# Mutating a nanobody against an Enterobacterales lysozyme

The starting design was a 122-residue nanobody (VHH) that sat against a loop and the neighboring helices of a lysozyme from Enterobacterales, mainly through CDR2 and CDR3.

Target sequence: VPVYEKAVRNKTLVPLTQQEFDALVSFAYNPGGRLNNVAAFINQSKISDAMTEIKRAITSGGKVMKGLINRRNYEVELYLNGNYR

Starting design: ELQLVESGGGLVQAGGSLTVSCAASGFTISDYNMGWSRQAPGKERELVAGILQDGSTFYADTVKGRFTISRDNAKNTLYLQMNSLKPEDTAMYYCARYDGDPDDPTYITVYWGQGTQVTVSG

A model of the two together, with the target as the first chain:
């Protein structure tokens, strides 16, 4: 977990609430190569674009994974609304 | 002692180009997220461009395609190349070092230089 926390901190230029940080750390675990793009949107205050980018990370080995879709929806809800499940 | 010294500002005509520089001392610039912000009179300071520790870059929409941030690690210097300048780009330009707190993600300390004035006429 510390490696993913460090990745999020090193890529963001703005303060994050705890819920926002936790959501990004969850995403960083398996971001499908998109963590830099998500962080860039957040650094520019383009939160809707950041959430859309998160939701695009739904494949593993070229296949859409229902588990990743569910995980991304959870991460977006956590980021935006603080809904820990 | 940490210092950020901007230079290279000046008067330029619309459509022209200018490079501003930020000489850093007291730390290694590649160890930190760095950026350029600008502030026009009566307006809030806005982030214009950033370069992360890993070298990735991002830009505000208002300057994307016209401005390029870069760093020269050997000279410990951050640059902003500004092309196709518009009167709306007139502002004081500030170099910034961003310090995230490793233990508290809700806190970022920003260290600013003194700024260099860019004025675009026409």
């Amino acid at each position: 977990v510390p490696v993913y926390e460090k990745a999020v901190r090193n890529k963001t230029l703005v303060p994050l609430t705890q819920q926002e940080f936790d959501a990004l750390v969850s995403f960083a675990y398996n971001p499908g190569g998109r963590l830099n793009n998500v962080a860039a949107f957040i650094n520019q205050s383009k939160i809707s674009d950041a959430m859309t980018e998160i939701k695009r990370a739904i494949t593993s080995g070229g296949k859409v994974m229902k588990g990743l879709i569910n995980r991304r929806n959870y991460e977006v809800e956590l980021y935006l609304n603080g809904n820990y499940r | 002692e940490l210092q950020l010294v901007e230079s290279g500002g000046g008067l330029v005509q619309a459509g022209g180009s200018l490079t501003v520089s930020c000489a850093a001392s007291g730390f290694t610039i590649s160890d930190y997220n760095m950026g350029w912000s600008r502030q026009a009179p009566g307006k809030e300071r806005e982030l214009v461009a950033g370069i992360l520790q890993d070298g990735s870059t991002f830009y505000a929409d208002t300057v994307k395609g016209r401005f390029t941030i870069s760093r020269d690690n050997a000279k410990n210097t951050l640059y902003l190349q500004m092309n196709s300048l518009k009167p709306e780009d007139t502002a004081m330009y500030y170099c910034a070092r961003y310090d995230g707190d490793p233990d508290d993600p809700t806190y970022i300390t920003v260290y600013w230089g003194q700024g260099t004035q860019v004025t675009v006429s026409g």

All structures were modeled, so every effect on binding is a prediction rather than a measurement. Residues are numbered sequentially along each chain.

Target Leu13 lay at the center of the interface, surrounded by binder Asn33, Leu52, Phe58, Tyr98 and Ile108. Binder Pro105 and Thr106 formed backbone hydrogen bonds with target Leu16, while binder Asp54 and Asp61 made salt bridges with target Lys11 and Lys46, respectively. Each step mutated the best design so far, called the template.

## Step 1: F58L and P105Y

With F58L and P105Y, predicted affinity decreased sharply. Binder Phe58 had rested against target Leu13, Asn43 and Gln44, and binder Pro105 against target Phe21. The variant could not be placed reliably, leaving the roles of the smaller leucine and the bulkier tyrosine unresolved.

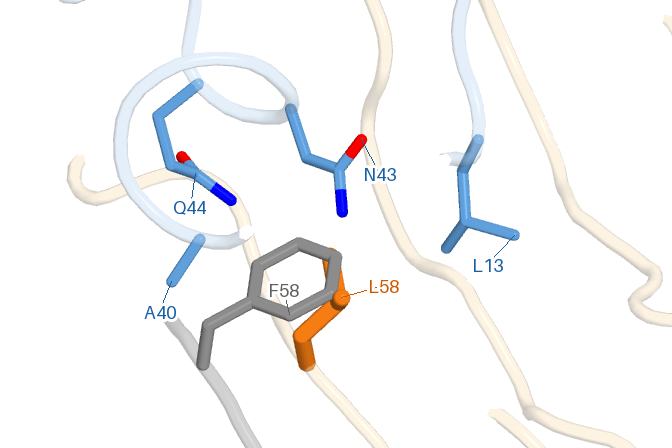
F58L is shown near target Leu13, Asn43 and Gln44, with the old side chain gray, the new one orange and target residues blue. In every panel, a dashed line is a polar contact in that particular model; some don't hold up in repeat predictions, and the text doesn't count them.

## Step 2: S56M and I108T

S56M with I108T made predicted binding much weaker. Binder Ser56 had only grazed target Asn36, whereas binder Ile108 had covered target Leu13, Val14 and Pro15. Polar threonine may suit that nonpolar stretch poorly, but no dependable pose emerged to confirm this.

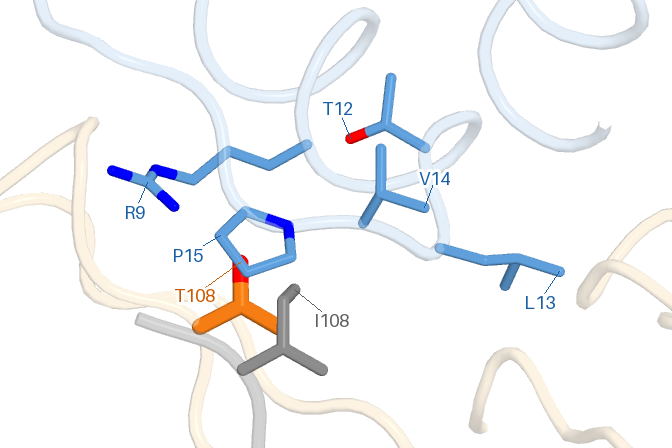
I108T is shown beside target Leu13, Val14 and Pro15.

## Step 3: Y98I and P102L

The Y98I and P102L variant greatly underperformed the template in silico. Binder Tyr98 had leaned on target Leu13, and the backbone of binder Pro102 had hydrogen-bonded to target Arg9. The binding mode became uncertain, perhaps through loss of the aromatic surface or of proline's restraint on CDR3.

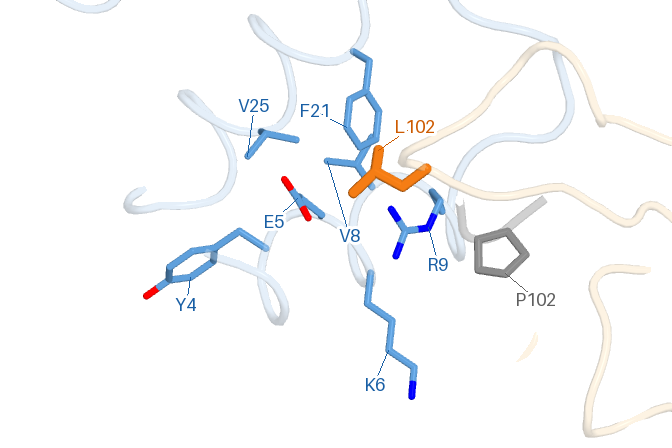
P102L is overlaid on the template's pose near target Arg9 and Phe21.

## Step 4: P105N

P105N alone was predicted to diminish binding severely. Binder Pro105 had combined a backbone hydrogen bond to target Leu16 with contact against target Phe21. The variant had no well-defined pose; a more flexible, polar residue plausibly made a poor neighbor for the aromatic ring.

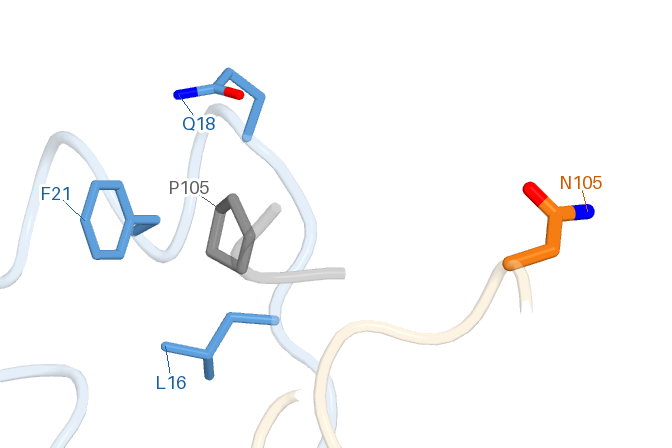
P105N is overlaid on the template's pose beside target Leu16, Gln18 and Phe21.

## Step 5: G100R and T106S

With G100R and T106S, predicted affinity increased, and the variant became the template. Binder Gly100 had made no lasting contact, but Arg100 hydrogen-bonded to the backbone of target Arg9, Thr12 and Val14 and to the Thr12 side chain. Arginine's several donors suit a loop with exposed carbonyls. Binder Ser106 kept the backbone bond to target Leu16 but lost threonine's packing against Leu16 and Thr17. The arginine seems the likelier contributor, although the mutations were not separated.

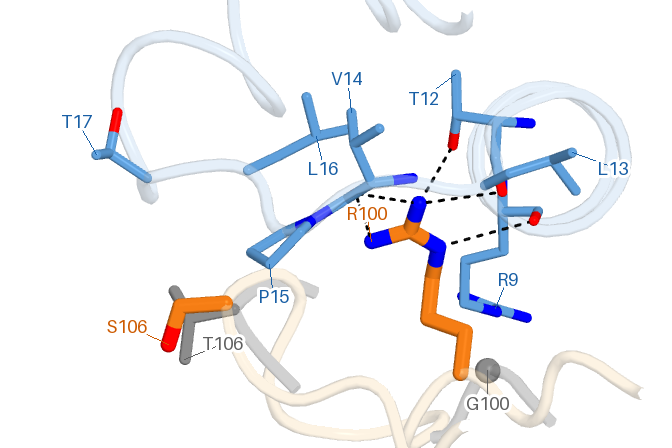
G100R and T106S are shown with target Arg9, Thr12, Val14 and Leu16.

## Step 6: N33Y and Y59V

Predicted binding was far weaker after N33Y and Y59V. Binder Asn33 had hydrogen-bonded to the backbone of target Asn10 and touched Leu13, while binder Tyr59 had no persistent contact. Tyrosine may be too large for position 33, but the modeled complex was too uncertain to tell.

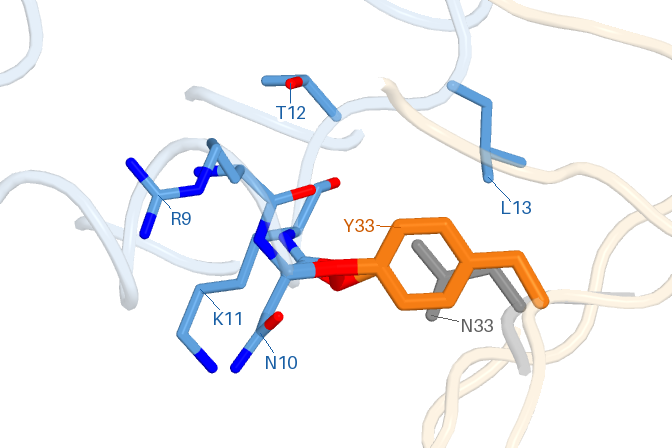
N33Y is shown near target Asn10 and Leu13.

## Step 7: F58V and P102S

F58V with P102S caused a large decrease in predicted affinity. Binder Phe58 had spanned target Leu13, Ala40 and Asn43, and binder Pro102 had only brushed target Arg9. No reliable arrangement was found. Valine may be too short to bridge loop and helix, and serine may have loosened CDR3.

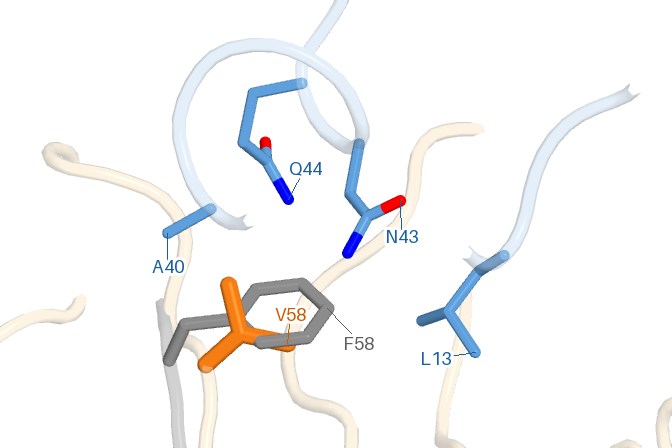
F58V is shown facing target Leu13, Ala40 and Asn43.

## Step 8: D54Y and F58L

The D54Y and F58L variant underperformed in silico. Binder Tyr54 lay against target Lys11 but could not replace aspartate's salt bridge. Binder Leu58 still reached target Leu13 and Asn43 but no longer Ala40, and binder Arg100 lost its bond to the target Arg9 backbone. Either the missing charge or the smaller nonpolar surface could account for the result.

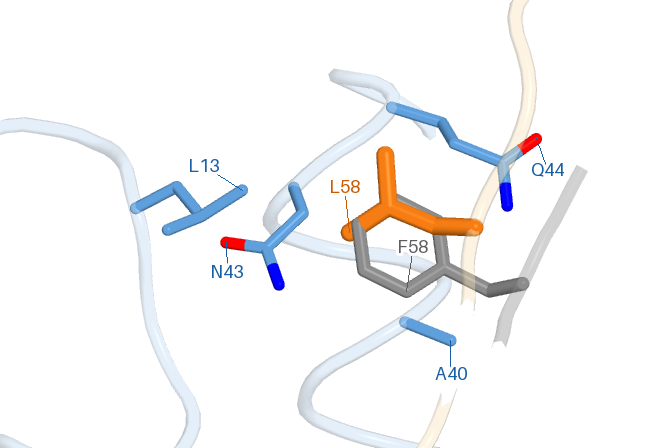
F58L is shown with target Leu13, Ala40, Asn43 and Gln44.

## Step 9: P105I

P105I was predicted to boost binding and was carried forward. Binder Ile105 kept the backbone bond to target Leu16 and the contacts with Gln18 and Phe21, while trading packing against Leu16 for packing against Arg9. Set beside the asparagine in step 4, this suggests that the site prefers a medium-sized aliphatic side chain, able to meet both the aromatic ring and the hydrocarbon stem of the target's arginine.

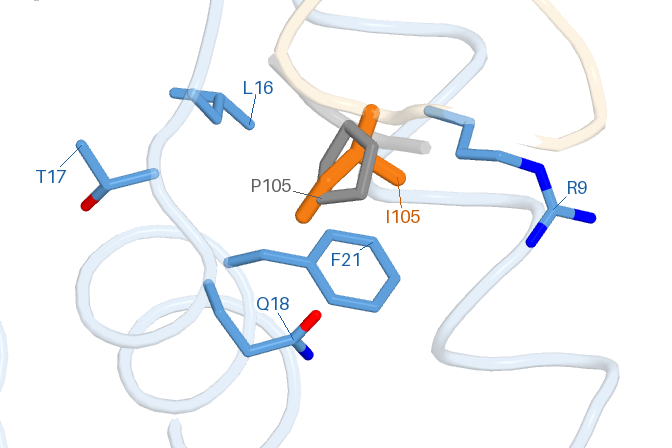
P105I is shown among target Arg9, Leu16, Gln18 and Phe21.

## Step 10: Q53S and R100Q

Q53S and R100Q together left predicted binding much weaker. Binder Gln53 had hydrogen-bonded to target Asn10, and binder Arg100 to target Arg9, Thr12 and Val14. A shorter, neutral glutamine probably could not reproduce that network, though the variant's placement remained unresolved.

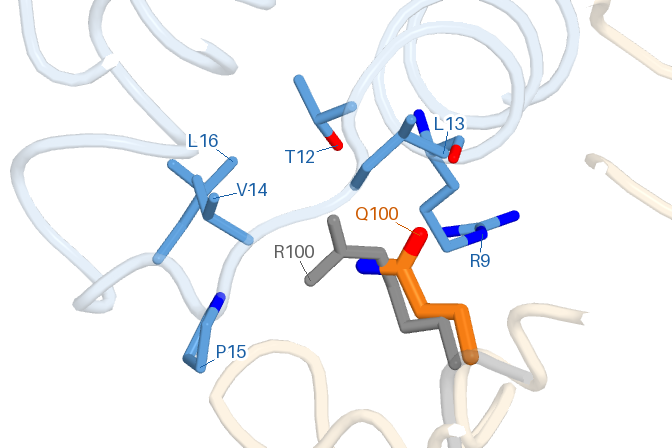
R100Q is shown beside target Arg9, Thr12 and Val14.

## Step 11: N33V

Predicted affinity decreased steeply with N33V. No trustworthy pose was obtained, but valine's side chain cannot make the hydrogen bond that linked binder Asn33 to the target Asn10 backbone. Together with step 6, this points to a need for a small polar residue here.

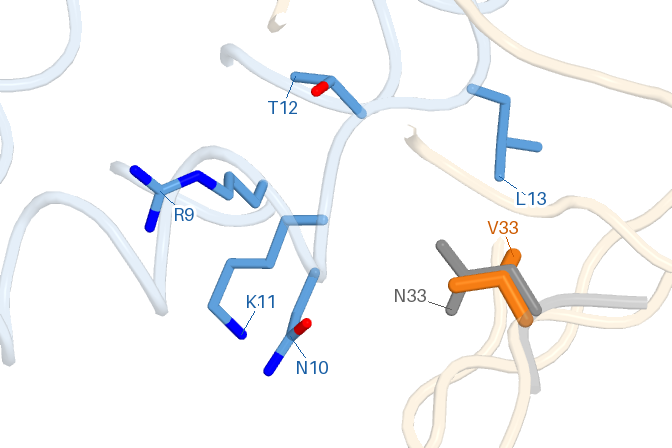
N33V is shown next to target Asn10 and Leu13.

## Step 12: Y59L and S106R

Y59L with S106R was predicted to diminish binding. Both binder positions stayed peripheral, 59 near target Gln44 and 106 near target Pro15 and Leu16. Elsewhere, binder Phe58 lost its packing against target Gln44 and binder Ile105 against target Gln18, while binder Leu47 gained contact with target Asn43. These small shifts did not clearly explain the outcome.

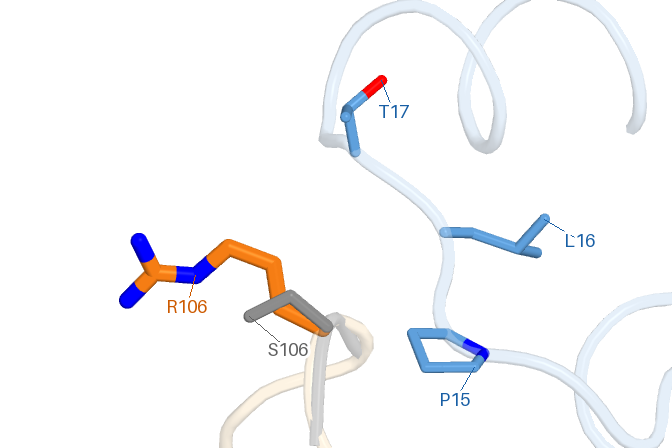
S106R is shown alongside target Pro15, Leu16 and Thr17.

## Step 13: Y107K and I108V

The Y107K and I108V variant outperformed the template in silico and replaced it. Binder residue 107 had no stable target contact before or after. Binder Val108 retained target Val14 and Pro15 but gave up Leu13. The contacts therefore did not account for the gain, though they showed that a smaller nonpolar residue could serve at 108.

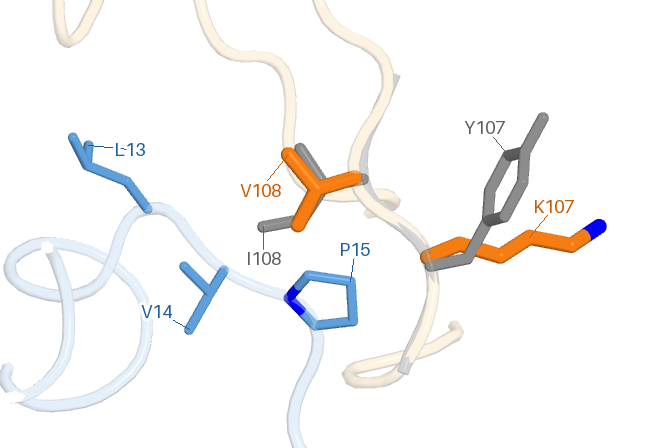
I108V and Y107K are shown with target Leu13, Val14 and Pro15.

## Step 14: I105W and S106I

After I105W and S106I, predicted binding was far weaker. Binder Trp105 touched target Arg9, Thr17, Gln18 and Phe21, and binder Ile106 settled against target Leu16. However, the backbone hydrogen bond from position 105 to Leu16 disappeared. The added bulk may have held the two backbones apart, at a cost that extra packing did not repay.

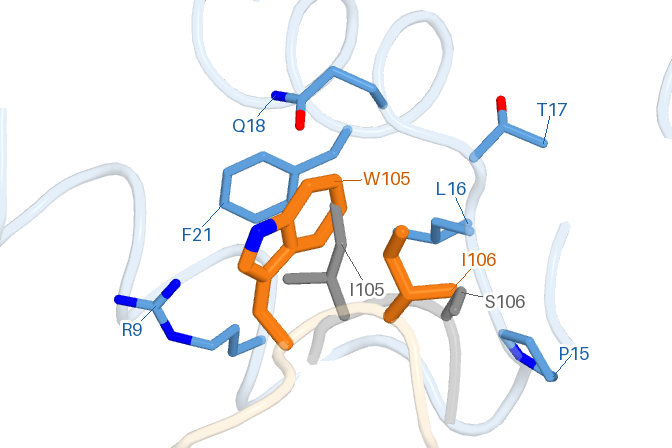
I105W and S106I are shown near target Arg9, Leu16, Gln18 and Phe21.

## Step 15: Y98M

Y98M sharply decreased predicted affinity. Binder Tyr98 had flanked target Leu13, and without it the nanobody had no clear position on the target. As this was the only mutation, flexible methionine appears a poor substitute for the rigid ring, consistent with the isoleucine variant in step 3.

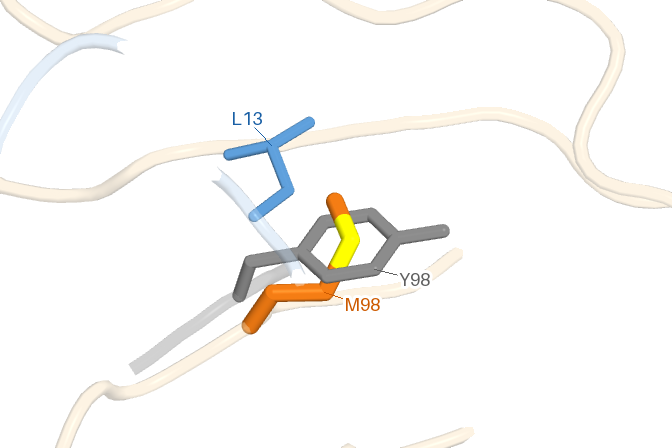
Y98M is shown beside target Leu13.

## Step 16: R100N and I105P

R100N combined with I105P underperformed in silico. Binder Asn100 kept hydrogen bonds to the backbone of target Arg9 and Thr12 but lost those to Val14 and the Thr12 side chain. Binder Pro105 preserved the bond to target Leu16 but lost contact with Gln18. The shorter reach at 100 and the reversal of step 9 may both have contributed.

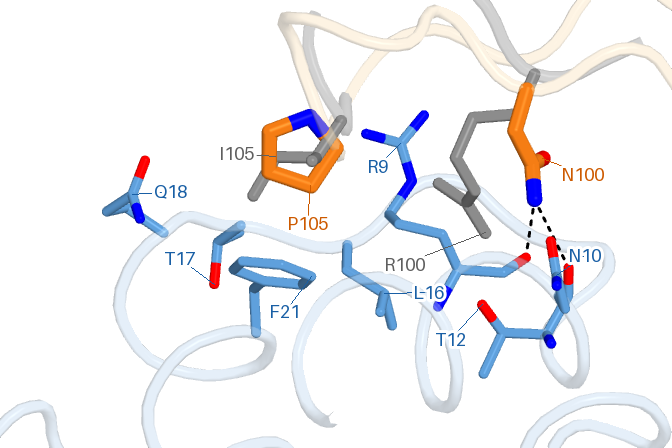
I105P and R100N are shown with target Arg9, Thr12, Leu16 and Phe21.

## Step 17: L52Q and Y59Q

L52Q and Y59Q were predicted to diminish binding greatly. Binder Gln52 stayed against target Lys11 and added a hydrogen bond to its backbone, while binder Gln59, like the tyrosine, only skimmed target Gln44. Binder Arg100 lost its bond to the target Arg9 backbone, but this exchange hardly explained so large an effect.

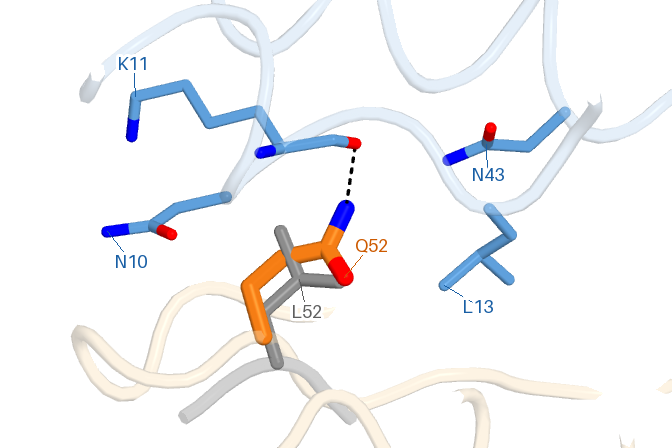
L52Q is shown near target Lys11, Leu13 and Asn43.

## Step 18: D31N and Q53S

With D31N and Q53S, predicted affinity was essentially unchanged, and the template was retained. Binder residue 31 made no consistent contact in either form, and binder Ser53 gave up only a marginal contact with target Asn10. This tolerance suggests that R100Q was the more damaging mutation in step 10, although Gln53 had been more engaged in that template.

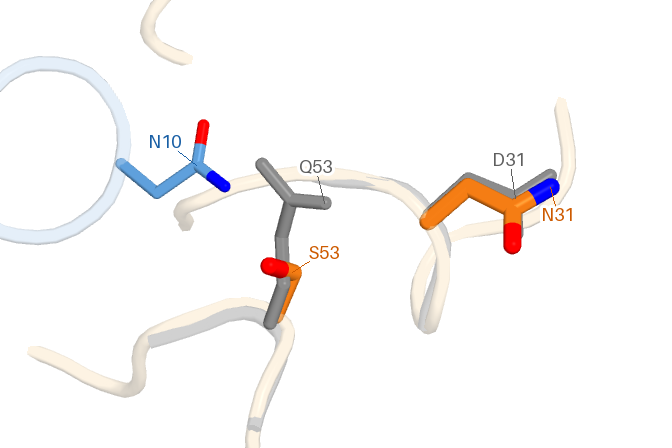
Q53S and D31N are shown with target Asn10.

## Step 19: L52Y and S56I

L52Y with S56I made predicted binding stronger, and both were kept. Binder Leu52 had rested only on target Lys11; Tyr52 also reached Leu13 and hydrogen-bonded to the Lys11 backbone and to Asn43. Binder Ile56 made only glancing contact with target Lys11 and Asn36. Tyrosine's ring and hydroxyl plausibly helped by bridging loop and helix, but its effect was not isolated.

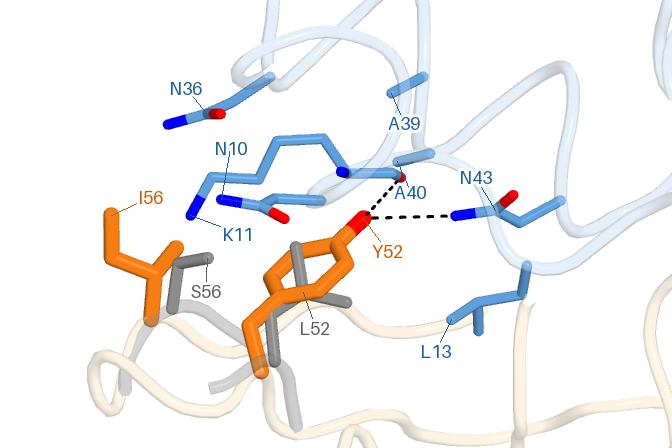
L52Y and S56I are shown among target Lys11, Leu13, Asn36 and Asn43.

## The final design

The best design came from step 19 and carried L52Y, S56I, G100R, P105I, T106S, Y107K and I108V. Its predicted binding was far stronger than that of the starting design, and its interface was modeled with confidence.

Final sequence: ELQLVESGGGLVQAGGSLTVSCAASGFTISDYNMGWSRQAPGKERELVAGIYQDGITFYADTVKGRFTISRDNAKNTLYLQMNSLKPEDTAMYYCARYDRDPDDISKVTVYWGQGTQVTVSG

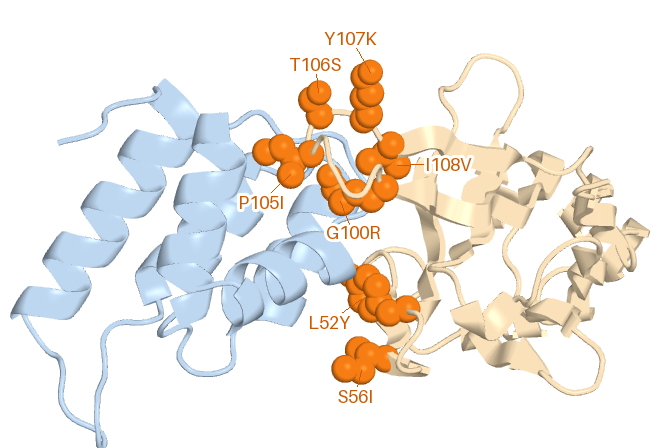
The final complex is shown with the target pale blue, the binder pale orange and the side chains that differ from the start as orange spheres.

## What this target wants from a binder

The predictions favor enclosing target Leu13 with aromatic rings at binder positions 52, 58 and 98 and a compact aliphatic residue at 108, which also covers target Val14 and Pro15. They also favor hydrogen bonds to the target's backbone, from a small amide at binder position 33, a long arginine at 100 and the main chain at 105. Isoleucine was the preferred side chain at 105, against target Phe21, and an acidic residue at 54 complemented target Lys11.

The clearest changes to avoid, each tested alone, were valine at 33, methionine at 98 and asparagine at 105. With less certainty, the paired mutations argue against shrinking Phe58, shortening Arg100, removing the charge at 54, putting threonine at 108 or crowding 105 and 106. Overall, the predictions favor added packing where it leaves the hydrogen bonds to the target's backbone intact.